# Variants of a minibinder against a Corallococcus response regulator domain

A valine at the start of a helix marks this site, offering a binder both a hydrophobic side chain and a backbone open to hydrogen bonding. It belongs to a response regulatory domain-containing protein from Corallococcus, and beside it lies another helix that runs from an acidic end to a largely nonpolar one.

Target sequence: MTDSAPLILLIEDEEDLREAVATLLEMEGYRVAQCVHGADALNWLKSHPRPGLVLLDLMMPVMDGQAFLARLSRERMLEGVPIIVLSGSPFHPPGAVAYLRKPVAVGSLMEVVRHFLPSSGEGSEGPHTS

Starting binder, a minibinder of 63 residues: SRAEIHGLITFYMDVARRLHAEIPRLRASGDGSAAIRARIANARRLKRRNFRYLRRALRLYAQ

Structure prediction before any mutation:
Amino acid sequence: MTDSAPLILLIEDEEDLREAVATLLEMEGYRVAQCVHGADALNWLKSHPRPGLVLLDLMMPVMDGQAFLARLSRERMLEGVPIIVLSGSPFHPPGAVAYLRKPVAVGSLMEVVRHFLPSSGEGSEGPHTS
Amino acid sequence: SRAEIHGLITFYMDVARRLHAEIPRLRASGDGSAAIRARIANARRLKRRNFRYLRRALRLYAQ
């Protein structure tokens, strides 16, 4: 029986934030792989199963985050995997399903993550509610 | 309450982010003066203290 907990790839260069976000996500039932920047993440992807979601904090020049997203698109990597971008800038590089402006409220972050990668299994009743 | 704990975690994360950004800014603008070095040392002390509070808030969140 394989571990069914959904996997999030977290890309964040600031150590304290990276540990805090990973801890929050783990408490919510996710598994978290931690990477410090795009190049680190690309290397990690070569030897690990694809994540269910990528959480990308644009931490240095926007080009590092753009280069990562462009590389995924060019090589058709992680197609269908939602990518959520955290940014302190209104610039929106293509390839993400959501963009959250920093500082990001914890509730908002968890709501967006749960929307694109539900952690609890069978949720609602069928098409008819009670 | 969980809403209060969410607020604390958000606050401590924002403090960490601001201090992380401040250190390279001080280095870029400074000439290595004792005043600039003291500000950098203080920012690092505040980061360590802030992280201890963040860890405690995360522990409360887990309960």

Nothing here was measured at the bench; structures and outcomes alike were computational predictions. In the starting model, the binder's first helix lay against that valine, target Val106, and the preceding loop from Lys102 to Ala105. Its second helix followed the target from Glu14 to Glu28. Each variant was made from the best design so far, and its mutations were carried forward only where stated.

1. H6W+L54Q changed a residue on each binder helix: His6, which rested on target Val106, and Leu54, which rested on target Ala20. Under these mutations, predicted affinity hardly moved. The binder took a different pose, in which neither Trp6 nor Gln54 held a steady contact. The contacts did not explain the tie, and the starting design stayed in place.

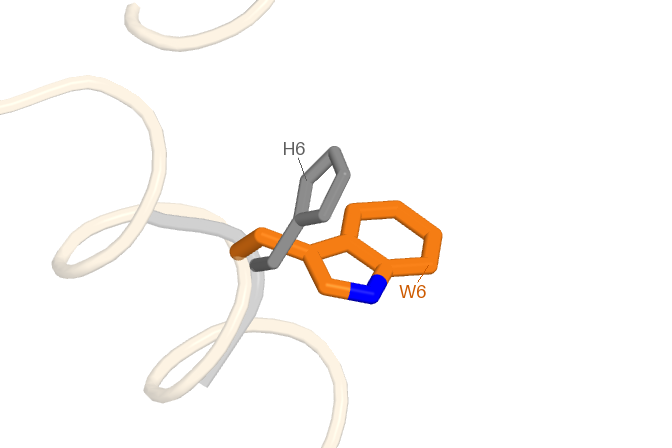
H6W, with the old binder laid onto the new pose, the old side chain gray and the new one orange; target residues, blue in other close-ups, are too distant to be drawn. Throughout, dashed lines are the polar contacts of just the one model drawn; the discussion ignores those that don't recur across predictions.

2. L58A+Y61L trimmed the end of the second helix, where Leu58 lay against target Ala20, Thr23 and Leu24, and Tyr61 touched target Leu24 and Met27 and hydrogen-bonded to Glu28. In this mutant, modelled binding was roughly preserved. The pose again differed, with neither new residue engaged. Perhaps the starting arrangement was only weakly preferred, so leaving it cost little.

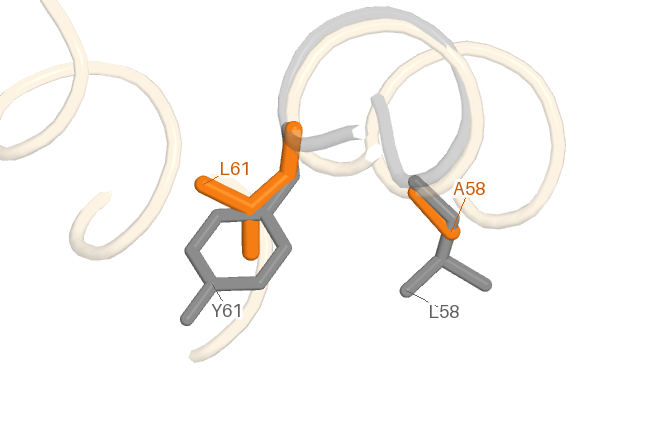
L58A+Y61L, with the old binder laid onto the new pose and no target residue near enough to draw.

3. P24R+F51R replaced binder Pro24, which had no steady target contact, and Phe51, which leaned on target Asp16 and Glu19. The pair was predicted to improve binding greatly, and this became the best design so far. Arg24 formed a salt bridge with target Asp13 and lay against Pro61, while Arg51 paired with target Glu15 and Asp16. Binder Leu54 also reached target Asp16. Positive charge plausibly suited this acidic patch, and removing a proline may have steadied the first helix, but this variant could not apportion the gain.

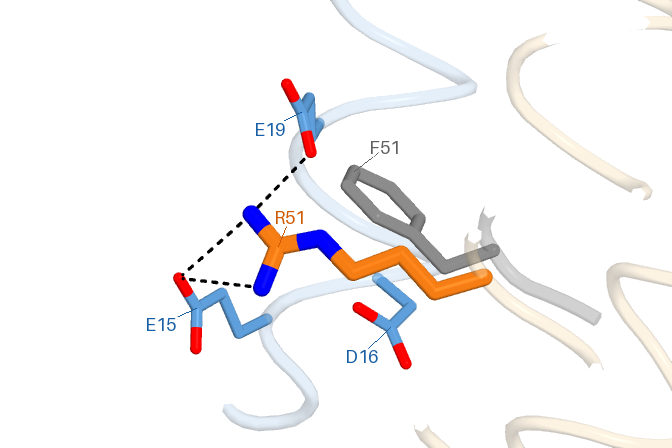
F51R with target Glu15, Asp16 and Glu19.

4. H20Y+L58R altered binder His20, which now hydrogen-bonded to target Asp13 and touched Glu14, and Leu58, still seated on target Ala20, Thr23 and Leu24. The change sharply weakened computed affinity. The binder docked differently, and neither replacement found a steady partner. Arginine probably fitted poorly on that mostly nonpolar patch, and tyrosine may have been too long to reproduce the histidine's hydrogen bond.

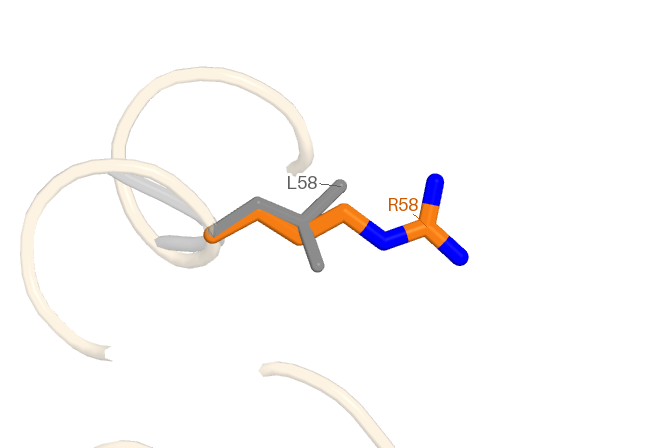
L58R, with the old binder superposed on the new pose and no target residue within drawing range.

5. I9L+A16E fell on the first helix, where Ile9 sat against target Leu24 and Val106, and Ala16 only grazed target Glu14 and Asp16. Under this pair, predicted affinity dropped steeply. Both positions lost contact in a changed pose. My suspicion fell on the glutamate, which would have brought negative charge up to the target's carboxylates, though the leucine could also have contributed.

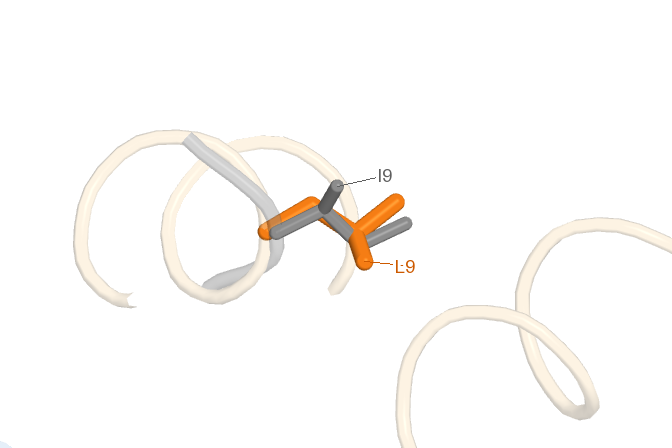
I9L, with the old binder laid onto the new pose and no target residue close enough to show.

6. D14E+K47R kept both charges while changing their shapes. Binder Asp14 had touched target Pro103, and Lys47 had formed salt bridges with target Glu14 and Asp16. The mutant's modelled binding was greatly diminished. The new glutamate still touched Pro103, but Arg47 merely brushed Asp16. The lost salt bridges were the likelier cause, suggesting that geometry mattered at position 47 as well as charge.

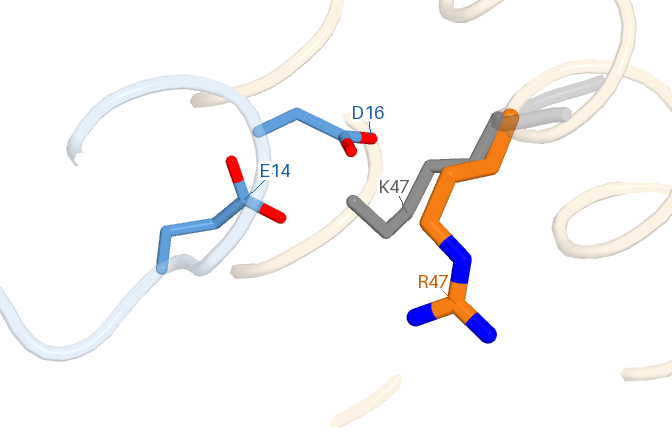
K47R with target Glu14 and Asp16.

7. R17Y+L54A replaced binder Arg17, which lay against target Lys102, and Leu54, which covered target Asp16 and Ala20. By the prediction, this impaired binding. The pose changed, leaving Tyr17 and Ala54 without steady contacts. Any relief from removing a positive charge beside the lysine was apparently outweighed, perhaps by the packing lost with alanine or by a poor fit of the ring.

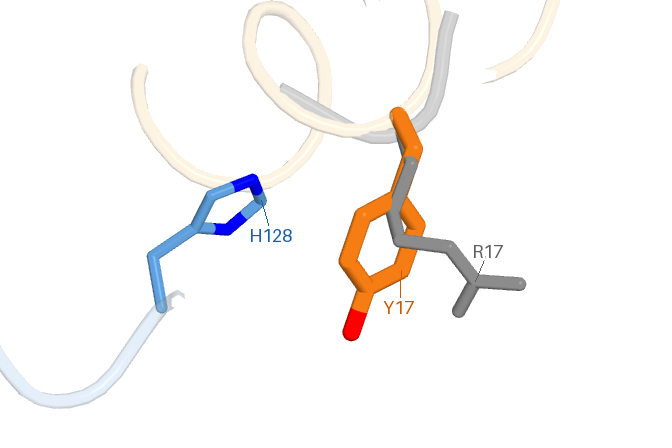
R17Y with target His128, the old binder laid onto the new pose.

8. I9L+R55F revisited binder Ile9, on target Leu24 and Val106, along with Arg55, which formed a salt bridge with target Glu19. These mutations left computed affinity about as it was. Leu9 kept target Leu24, binder Met13 picked up Val106, and Phe55 lay on Glu19, while binder Arg51 lost its bridge to Glu15. New packing may have offset the lost charge pairs. Leucine's acceptability here also pointed toward A16E as the trouble in variant 5.

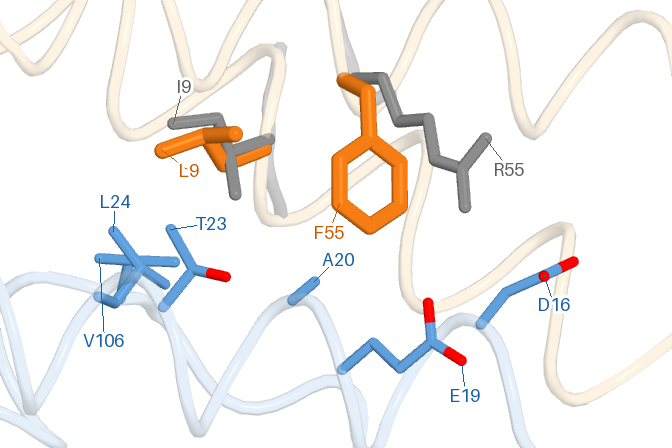
I9L+R55F with target Asp16, Glu19, Ala20, Thr23, Leu24 and Val106.

9. H6M+D14K changed binder His6, on target Val106, and reversed the charge of Asp14, on target Pro103. Under these mutations, expected affinity stayed about level. Met6 and Lys14 kept the same partners as their predecessors. I inferred that neither contact depended much on the original polar group, as is reasonable against valine and proline.

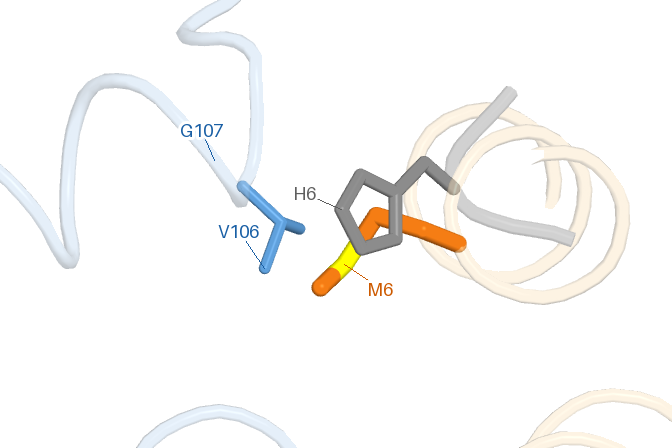
H6M with target Val106 and Gly107.

10. H6D+R17P replaced the first-helix residues His6 and Arg17, which touched target Val106 and Lys102, respectively. Predicted binding of this mutant was severely diminished. The pose shifted and both contacts disappeared. Binder Thr10 also lost target Ala105 and its hydrogen bond to the Val106 backbone, and Leu54 left target Asp16. Proline, which lacks an amide hydrogen, probably distorted the helix, and aspartate would have been a poor neighbour for valine.

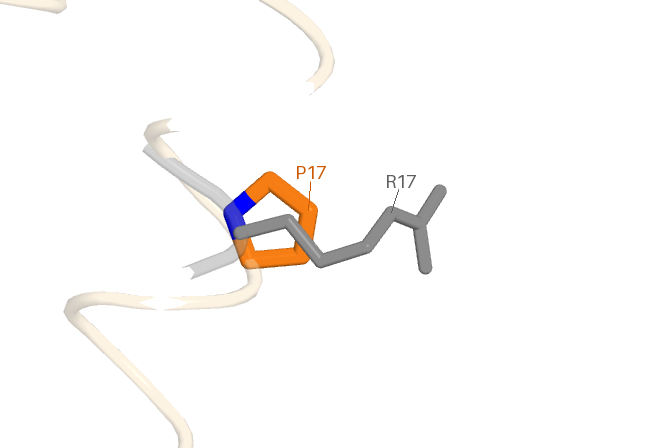
R17P, with the old binder superposed on the new pose and no target residue near enough to draw.

11. D14L+R24Y removed the charges of binder Asp14, beside target Pro103, and Arg24, which paired with target Asp13 and touched Pro61. The pair was expected to impair binding. Leu14 kept Pro103, but Tyr24 made no steady contact. Elsewhere, binder Arg17 and Lys47 gained packing on target Met59 and Glu14, respectively, while Thr10 lost target Ala105. The missing salt bridge seemed the simplest explanation.

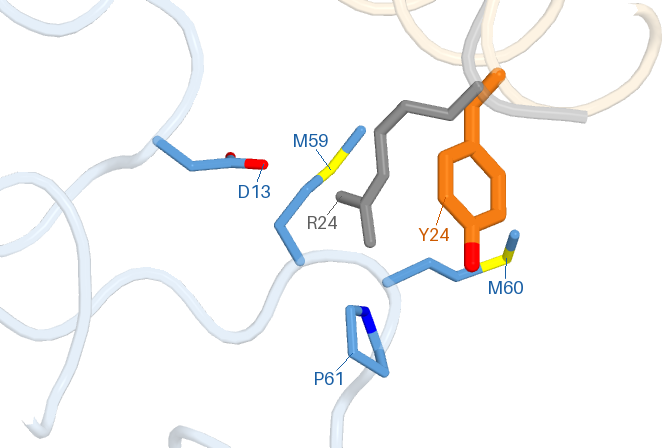
R24Y with target Asp13, Met59, Met60 and Pro61.

12. A57K+L58R put positive charges at binder Ala57, which had no steady partner, and Leu58, on target Ala20, Thr23 and Leu24. This greatly weakened modelled affinity. In a different pose, Lys57 formed a salt bridge with target Asp16, while Arg58 engaged nothing steadily. Both variants carrying L58R had now fared badly, which implicated the arginine without isolating it.

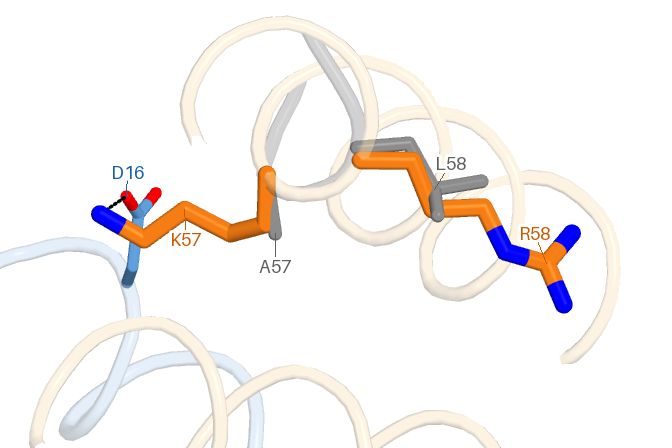
A57K+L58R with target Asp16, the old binder laid onto the new pose.

13. A16L+R24P enlarged binder Ala16, which skimmed target Glu14 and Asp16, and restored proline in place of Arg24, the partner of target Asp13 and Pro61. Under this pair, computed affinity fell a long way. Leu16 only brushed target Asp16 and Leu17, and Pro24 held no contact. Binder Lys47 lost its bridge to Asp16, Arg51 its bridge to Glu15, and Leu54 its packing on Asp16, although Arg2 gained a bridge to target Glu28. The proline, the added bulk or both apparently loosened the hold on the acidic patch.

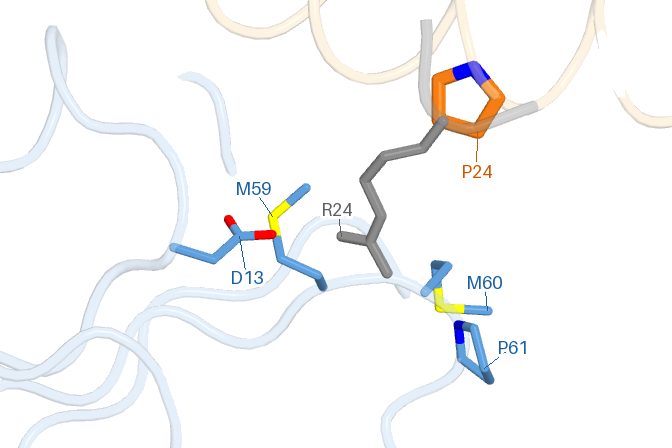
R24P with target Asp13, Met59, Met60 and Pro61.

14. K47Y+L54F placed aromatic rings at binder Lys47, which bridged to target Glu14 and Asp16, and Leu54, on target Asp16 and Ala20. The mutant's predicted binding was much reduced. Neither ring made a steady contact in the different pose that resulted. As in variant 6, losing the lysine's charge pairs was a plausible cause, though phenylalanine may also have crowded the interface.

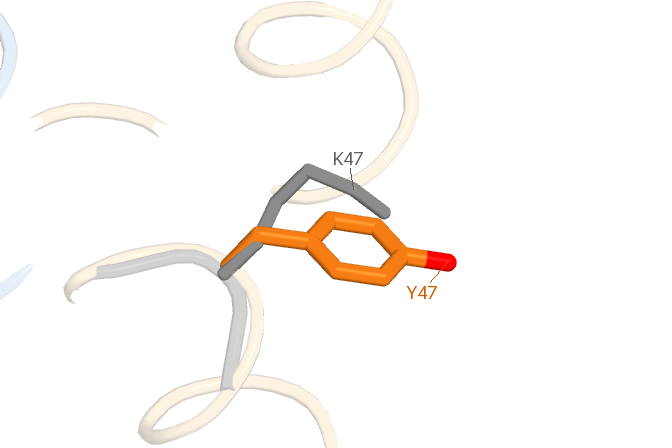
K47Y, with the old binder laid onto the new pose and no target residue within drawing range.

15. H6A+A21I shortened binder His6, on target Val106, and enlarged Ala21, which had no steady target contact. The pair was predicted to improve binding, and this became the best design so far. Ala6 still touched Val106, and Ile21 remained without a partner. Binder Thr10 gained packing on target Pro103 and a hydrogen bond to the Val104 backbone. A smaller residue at position 6 may have let the helix settle against the loop, but an indirect effect of Ile21 could not be excluded.

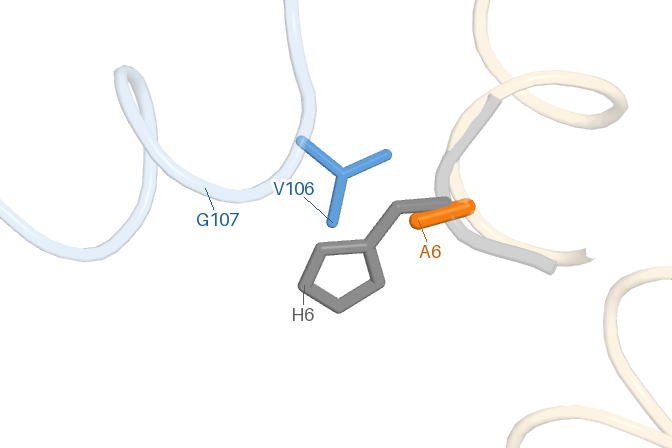
H6A with target Val106 and Gly107.

16. T10I+L58G changed binder Thr10, which lay along target Pro103, Val104 and Ala105 and hydrogen-bonded to the Val104 and Val106 backbone, and Leu58, on target Ala20, Thr23 and Leu24. The combination weakened expected affinity drastically. The binder adopted another pose, with both positions disengaged. Glycine removed the leucine's packing and probably destabilized the helix, while isoleucine could not supply the threonine's hydrogen bonds.

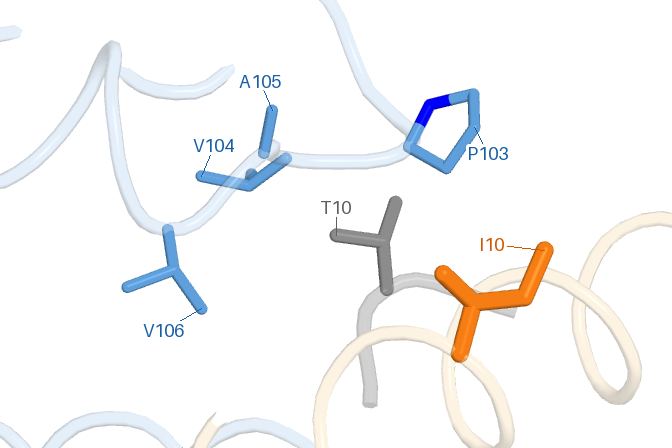
T10I with target Pro103, Val104, Ala105 and Val106.

17. T10V+R17H exchanged the hydroxyl of binder Thr10, bonded to the target backbone at Val104 and Val106, for a methyl group, and replaced Arg17, against target Lys102. Under these mutations, predicted affinity was essentially unchanged. Val10 touched target Val104 and Ala105 without the hydrogen bonds, and His17 kept Lys102. Shape may therefore have mattered more than the hydroxyl, unless the histidine offset a loss by easing repulsion from the lysine.

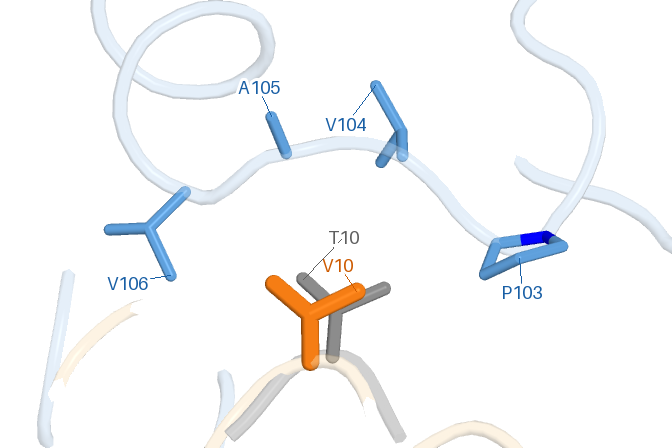
T10V with target Pro103, Val104, Ala105 and Val106.

The best design overall was variant 15, carrying H6A+A21I+P24R+F51R. Its predicted binding was far better than that of the start, and its interface was modelled with confidence.

Final sequence: SRAEIAGLITFYMDVARRLHIEIRRLRASGDGSAAIRARIANARRLKRRNRRYLRRALRLYAQ

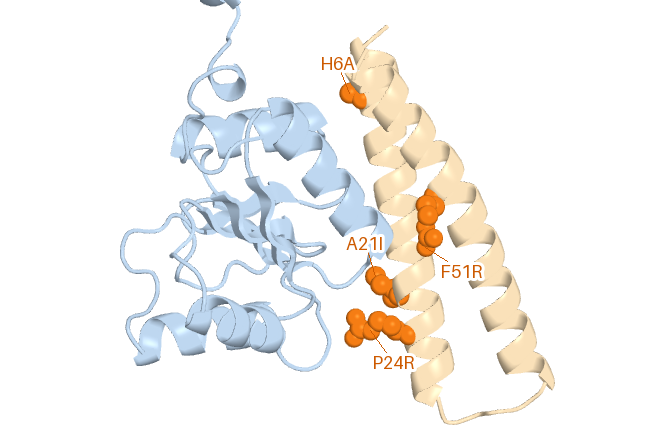
The final complex, with the target pale blue, the binder pale orange and the side chains that differ from the start as orange spheres.

Taken together, the predictions favored a binder that met the target's acidic patch with well-placed positive charges: Arg24 for Asp13, Lys47 for Glu14 and Asp16, and Arg51 for Glu15 and Asp16, supported by a hydrogen bond from His20 to Asp13. The bridge from binder Arg55 to target Glu19 seemed more negotiable. Farther along that target helix, around Ala20, Thr23 and Leu24, they favored nonpolar packing from binder Ile9, Met13, Leu54, Leu58 and Tyr61. Against target Pro103 to Val106, they favored compact binder residues, with alanine at position 6 and threonine, or possibly valine, at position 10.

Because mutations came in pairs, the warnings remained inferences. In the binder, the predictions disfavored proline at positions 17 and 24, an acidic or bulky residue at 16, arginine or glycine at 58, and replacement of Lys47, even by an arginine of the same charge.